# Reading a nanobody interface on phenylacetyl-CoA epoxidase subunit B

The starting design is a 117-residue nanobody that rests its three CDR loops and part of its framework against subunit B of 1,2-phenylacetyl-CoA epoxidase from Chloroflexota. All structures and shifts in binding described here come from computation, and none has been checked by experiment.

Target sequence: MGDTQWPVYEVFLQEKRGDPHVHVGAVHAPDPEMALLLAKEQFARRGRCISLWVVPAEAIYASRAEEAEELFASALEKEYREPRGFRVTERVRRWMERHGQSLPEAE

Starting nanobody: EVQLVESGGGLVQPGGSLTLSCAASGFTISNYLLAWYRQAPGKKRELVAYISPDGNTYYMKSVKGRFTISRDNAKNSVYLQMNSLRAEDTAVYYCAATSQDEYTYYWGQGTLVTVSS

Residues are numbered sequentially along each chain, without an antibody numbering scheme. The binder's L33, L47, Y50, N56 and Y58 face a target helix spanning E33 to Q42, and its D54 forms a salt bridge with target R45. In CDR3, Q100 and Y103 meet the target strand that carries V27 and H28. The binder's Y37, Y105 and W107 cover the patch around target W6 and P30.

## CDR3 along the strand

Is the Q100P variant predicted to bind the target more strongly than the starting design? No, it appears to bind more weakly. The binder's Q100 lies against target V27 and Q42 and hydrogen-bonds to the backbone of H28. The proline variant cannot be placed reliably, perhaps because proline lacks glutamine's reach and hydrogen-bond donors.

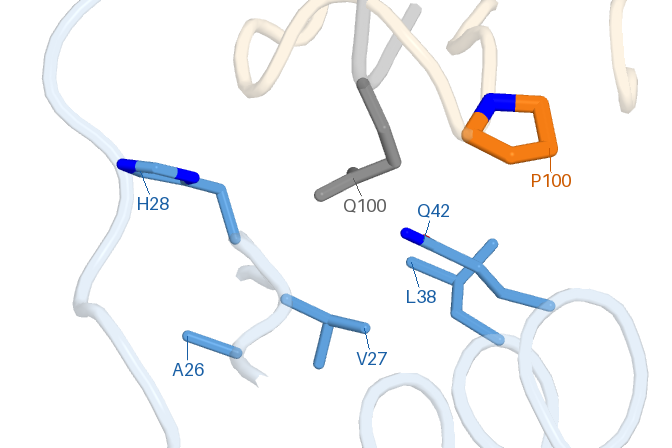
Q100P near target V27, H28 and Q42, with the old side chain in gray, the new one in orange and target residues in blue. The close-ups each come from a single predicted structure, whose polar contacts are dashed; a bond that most other predictions lack is treated as absent in the text.

Would Y105F disrupt binding to the target? No, predicted binding looks undisturbed. Tyrosine touches target W6, A29 and P30, and phenylalanine keeps W6 and P30, although binder L33 and Q100 each lose a helix contact. The hydroxyl seems dispensable in this setting, and the starting design remains the running best.

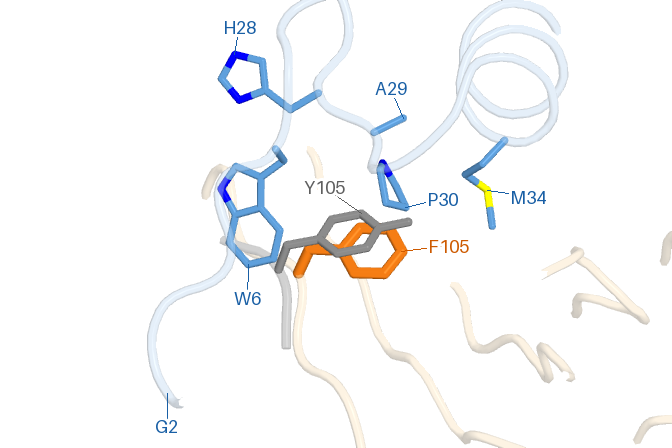
Y105F beside target W6, H28, A29 and P30.

## CDR2 against the helix

Would the S52G variant bind more weakly than the running best, or more strongly? More weakly, by prediction. The binder's S52 only grazes target E41, and the glycine variant has no dependable modelled position. So faint a contact explains little, though glycine may make CDR2 too flexible.

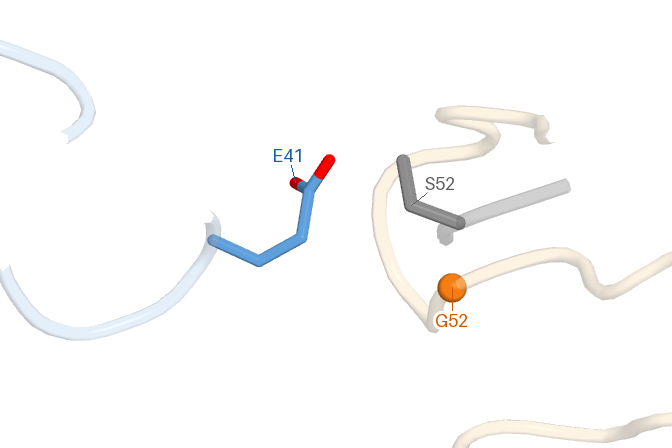
S52G near target E41.

Weaker or stronger: the binder with Y50L? Much stronger, as computed. Tyrosine contacts target M34, L37 and E41 and hydrogen-bonds to E41, whereas leucine keeps only the nonpolar M34 and L37. Meanwhile, binder Q100 trades target Q42 for L38, and binder Y105 gains a hydrogen bond to target H28. A smaller hydrophobic side chain may let the whole interface settle better, outweighing the lost bond. Y50L is carried forward in the running best.

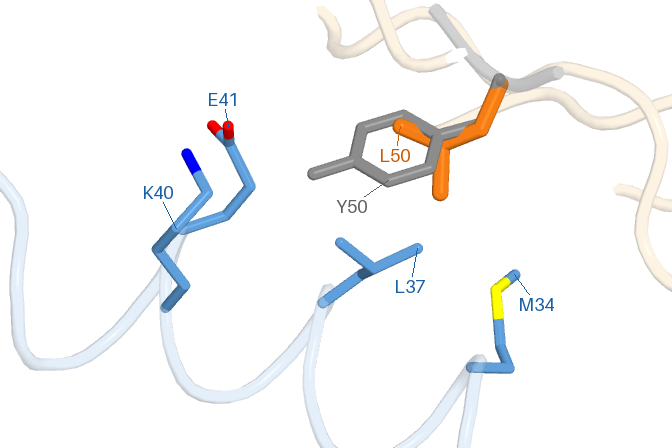
Y50L facing target M34, L37, K40 and E41.

Is the Y58T variant expected to bind more strongly? No, it appears to bind far more weakly. Threonine still touches target L37 but loses tyrosine's hydrogen bond to target E33, presumably because its hydroxyl sits too close to the backbone to span the gap. Binder L50 also parts from target M34, and binder Q100 from target L38.

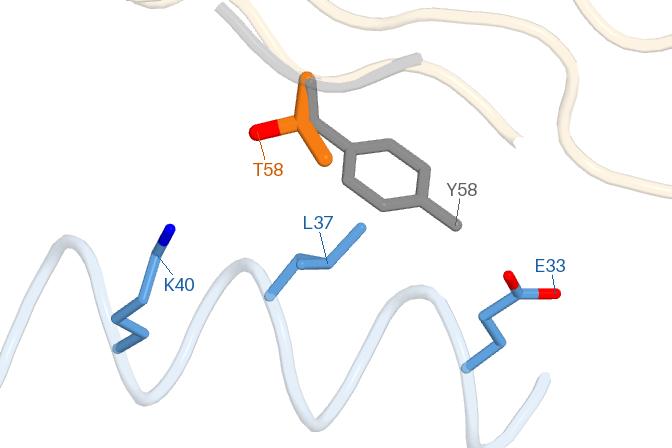
Y58T with target E33, L37 and K40.

## CDR3 around target W6 and H28

Would A96M disrupt binding? Yes, modelled binding is severely disrupted. The binder's small A96 sits against target W6, and with methionine no trustworthy arrangement of the complex emerges. The longer side chain may be hard to accommodate beside the tryptophan.

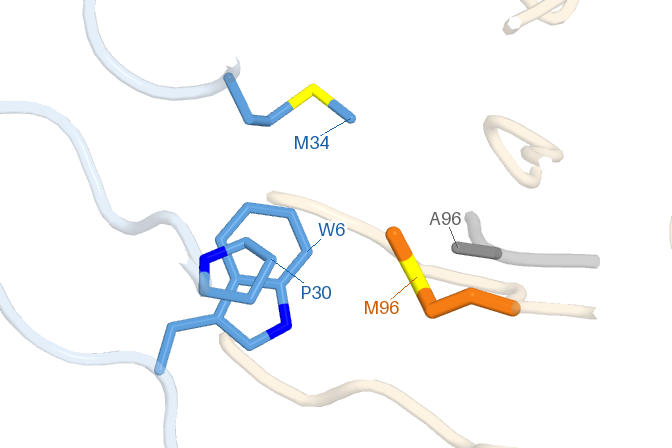
A96M near target W6, P30 and M34.

Would the Q100F variant bind more weakly than the running best, or more strongly? Far more weakly, the prediction says. The binder's Q100 now contacts target V27, H28 and L38 while bonding to the H28 backbone. The variant's placement is uncertain, but a rigid phenyl ring has no way to reproduce an amide's hydrogen bonding, which could account for the loss.

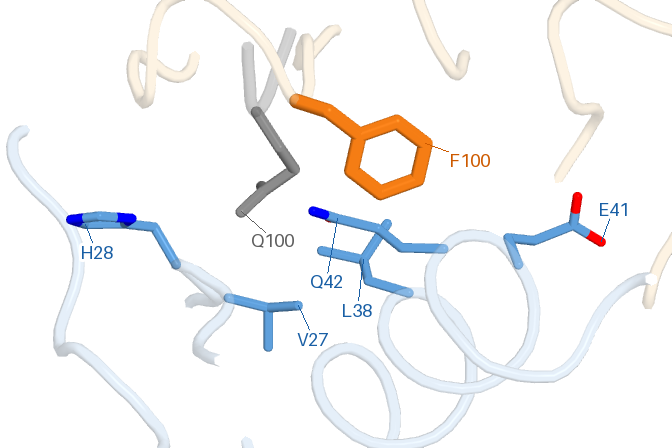
Q100F among target V27, H28, L38 and Q42.

Weaker or stronger: the binder with Y105T? Much weaker, by prediction. Tyrosine lies against target W6 and H28 and hydrogen-bonds to H28, while the threonine variant finds no convincing fit. A hydroxyl on a short branched side chain is probably a poor substitute for a ring next to these aromatic residues.

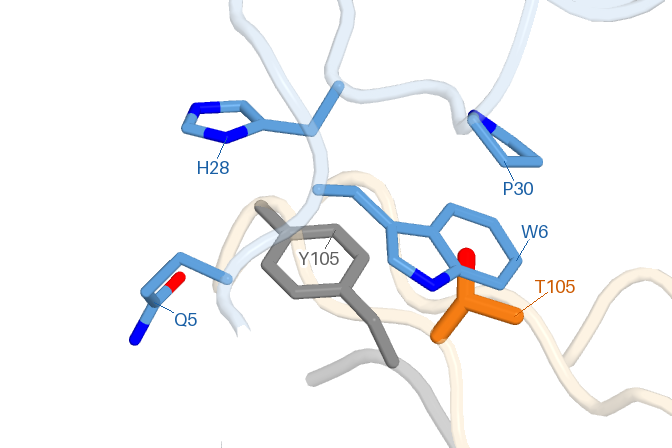
Y105T, with the variant laid onto the earlier design's pose, near target W6, H28 and P30.

Is the A97W variant predicted to bind more strongly? No, it appears far weaker. The binder's A97 hardly reaches target W6, and the tryptophan variant cannot be positioned with confidence. The contacts offer no clear reason, although so much bulk could distort the base of CDR3.

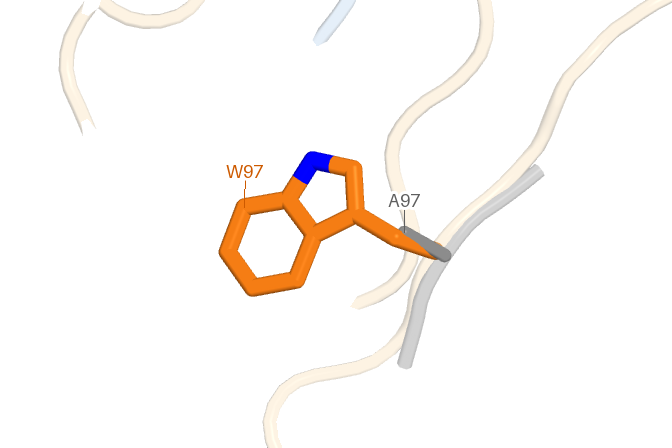
A97W, with no target residue close enough to be drawn.

Would Q100P disrupt binding now that the binder carries L50? Yes, predicted binding falls sharply. Glutamine's contacts with target V27, H28 and L38, including the bond to the H28 backbone, give way to an unresolved fit. Proline thus fares poorly with either tyrosine or leucine at binder position 50.

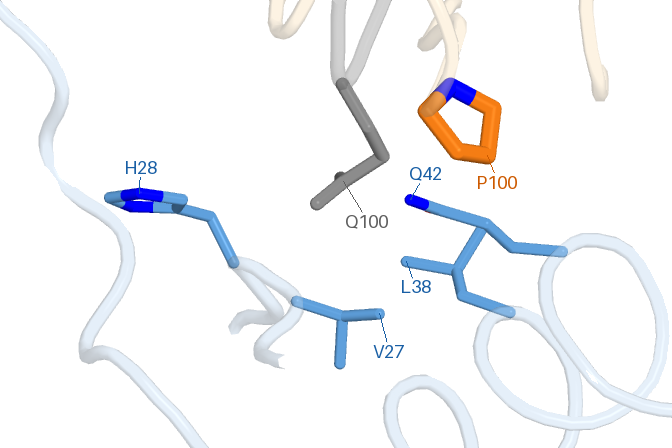
Q100P beside target V27, H28, L38 and Q42.

Would the Y105H variant bind more weakly than the running best, or more strongly? More strongly, as modelled. Like tyrosine, histidine rests against target W6 and H28, and its backbone now hydrogen-bonds to the backbone of target T4. The smaller ring may preserve aromatic packing while letting the two chains draw closer. Y105H joins Y50L in the running best.

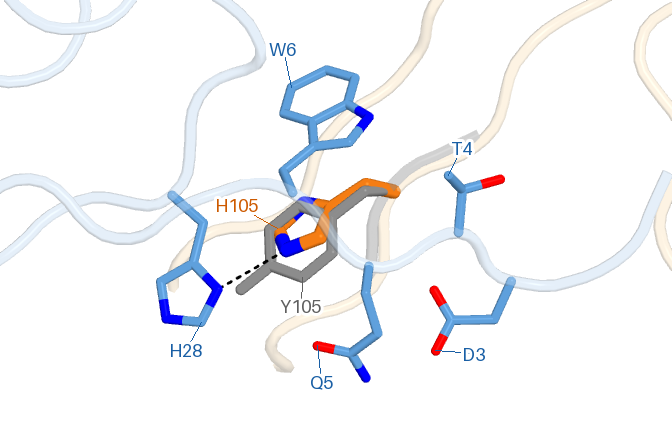
Y105H with target T4, W6 and H28.

Weaker or stronger: the binder with A96M, now alongside H105? Weaker, by prediction. This time methionine can be placed, keeping alanine's contact with target W6 and reaching target M34. However, binder H105 stops packing against target H28 as it gains a hydrogen bond to W6, and binder D54 approaches the similarly negative target E41. These shifts may cost more than the added contact returns, so alanine stays.

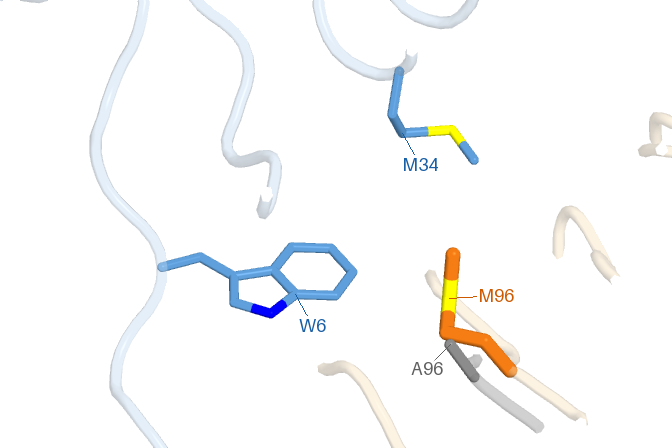
A96M next to target W6 and M34.

## CDR1 against the helix

Is the L33Y variant predicted to bind more strongly? Yes, it appears to. Leucine touches target M34 and L38, while tyrosine lies along L38 and E41 and hydrogen-bonds to Q42. Elsewhere, binder Y37 gains contact with target P30 and binder H105 with target T4, while binder L47 and L50 lose target E33 and M34, respectively. The larger side chain seems to suit this end of the helix, and L33Y enters the running best.

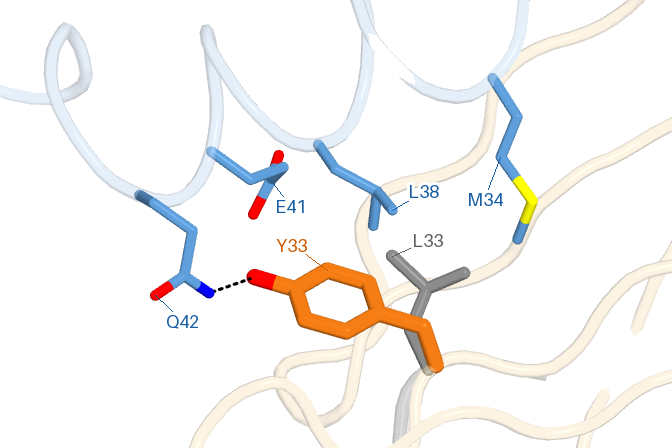
L33Y facing target M34, L38, E41 and Q42.

Would Y33F disrupt binding? No, computed binding looks about the same. Phenylalanine gives up the bond to target Q42 but still covers L38 and E41. Binder L47 also regains target E33, and binder T98 reaches target L38. This suggests that the ring matters more than its hydroxyl, though the new contacts may compensate. The running best keeps tyrosine.

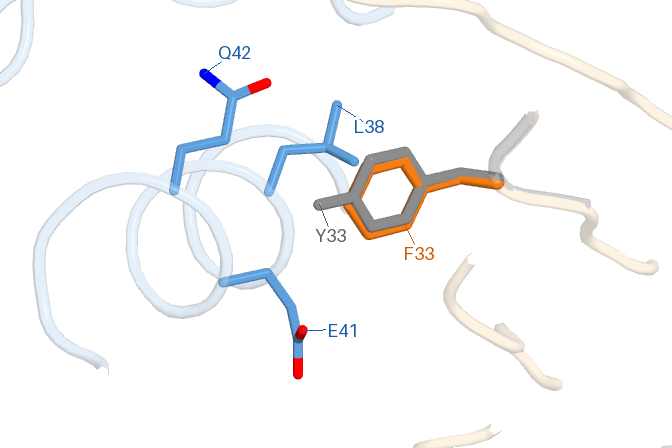
Y33F with target L38, E41 and Q42.

## CDR3 between strand and helix

Would the Q100R variant bind more weakly than the running best, or more strongly? More weakly, according to the prediction. Glutamine nestles among target V27, H28, L38 and Q42 and bonds to the H28 backbone. Arginine instead makes a backbone hydrogen bond with target Q42 and brings its positive charge near target R45. Binder Y33 and H105 also lose their bonds to target Q42 and H28. Charge repulsion and a disturbed hydrogen-bond network are both plausible causes.

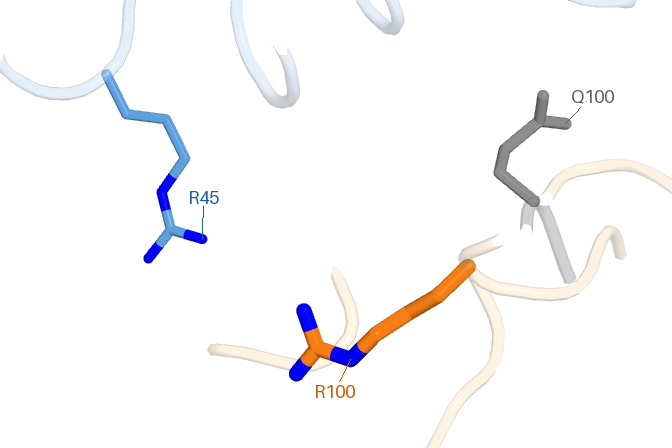
Q100R near target R45, with the old binder laid onto the new pose.

Weaker or stronger: the binder with T98S? Neither, as predicted binding is comparable. Threonine and serine both touch target W6, although binder H105 slips away from its packing against target T4. Threonine's extra methyl group seems to matter little, and the running best is unchanged.

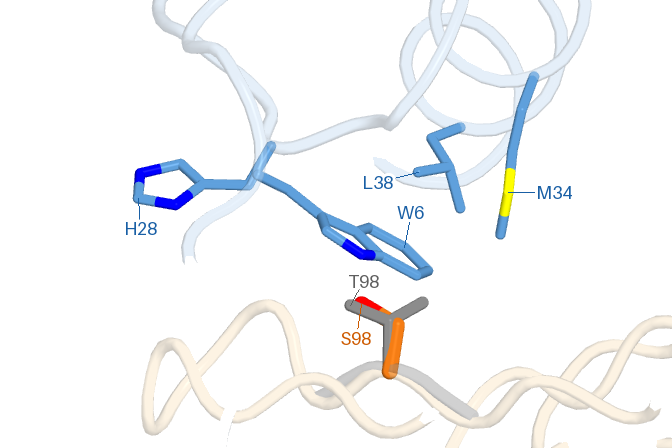
T98S among target W6, H28, M34 and L38.

## The whole interface

The best design overall combines L33Y, Y50L and Y105H. It is predicted to bind far more strongly than the starting design, and its interface is modelled with confidence.

Final nanobody: EVQLVESGGGLVQPGGSLTLSCAASGFTISNYYLAWYRQAPGKKRELVALISPDGNTYYMKSVKGRFTISRDNAKNSVYLQMNSLRAEDTAVYYCAATSQDEYTHYWGQGTLVTVSS

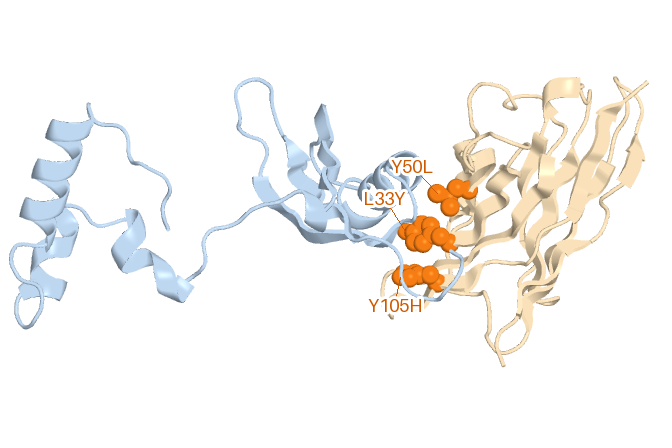
The final complex, with the target in pale blue, the binder in pale orange and side chains that differ from the start as orange spheres.

Along the target helix, the predictions favor an aromatic ring at binder position 33 against target L38 and E41, and leucine over tyrosine at position 50 against target L37. They also favor tyrosine over threonine at position 58, which in the final complex hydrogen-bonds to target K40 and E41. The binder's Y37, L47, D54, N56, Y103 and W107 supply further contacts, but no variant tests them.

Around target W6 and H28, the predictions favor glutamine at binder position 100, where it bonds to the strand's backbone, and a ring at 105, with histidine the best of those tried. Alanine suits positions 96 and 97, and either threonine or serine serves at 98.

They disfavor bulk at the base of CDR3, glycine at binder position 52, threonine at 105, and proline, phenylalanine or arginine at 100. They also suggest avoiding shifts that bring like charges close to target E41 or R45.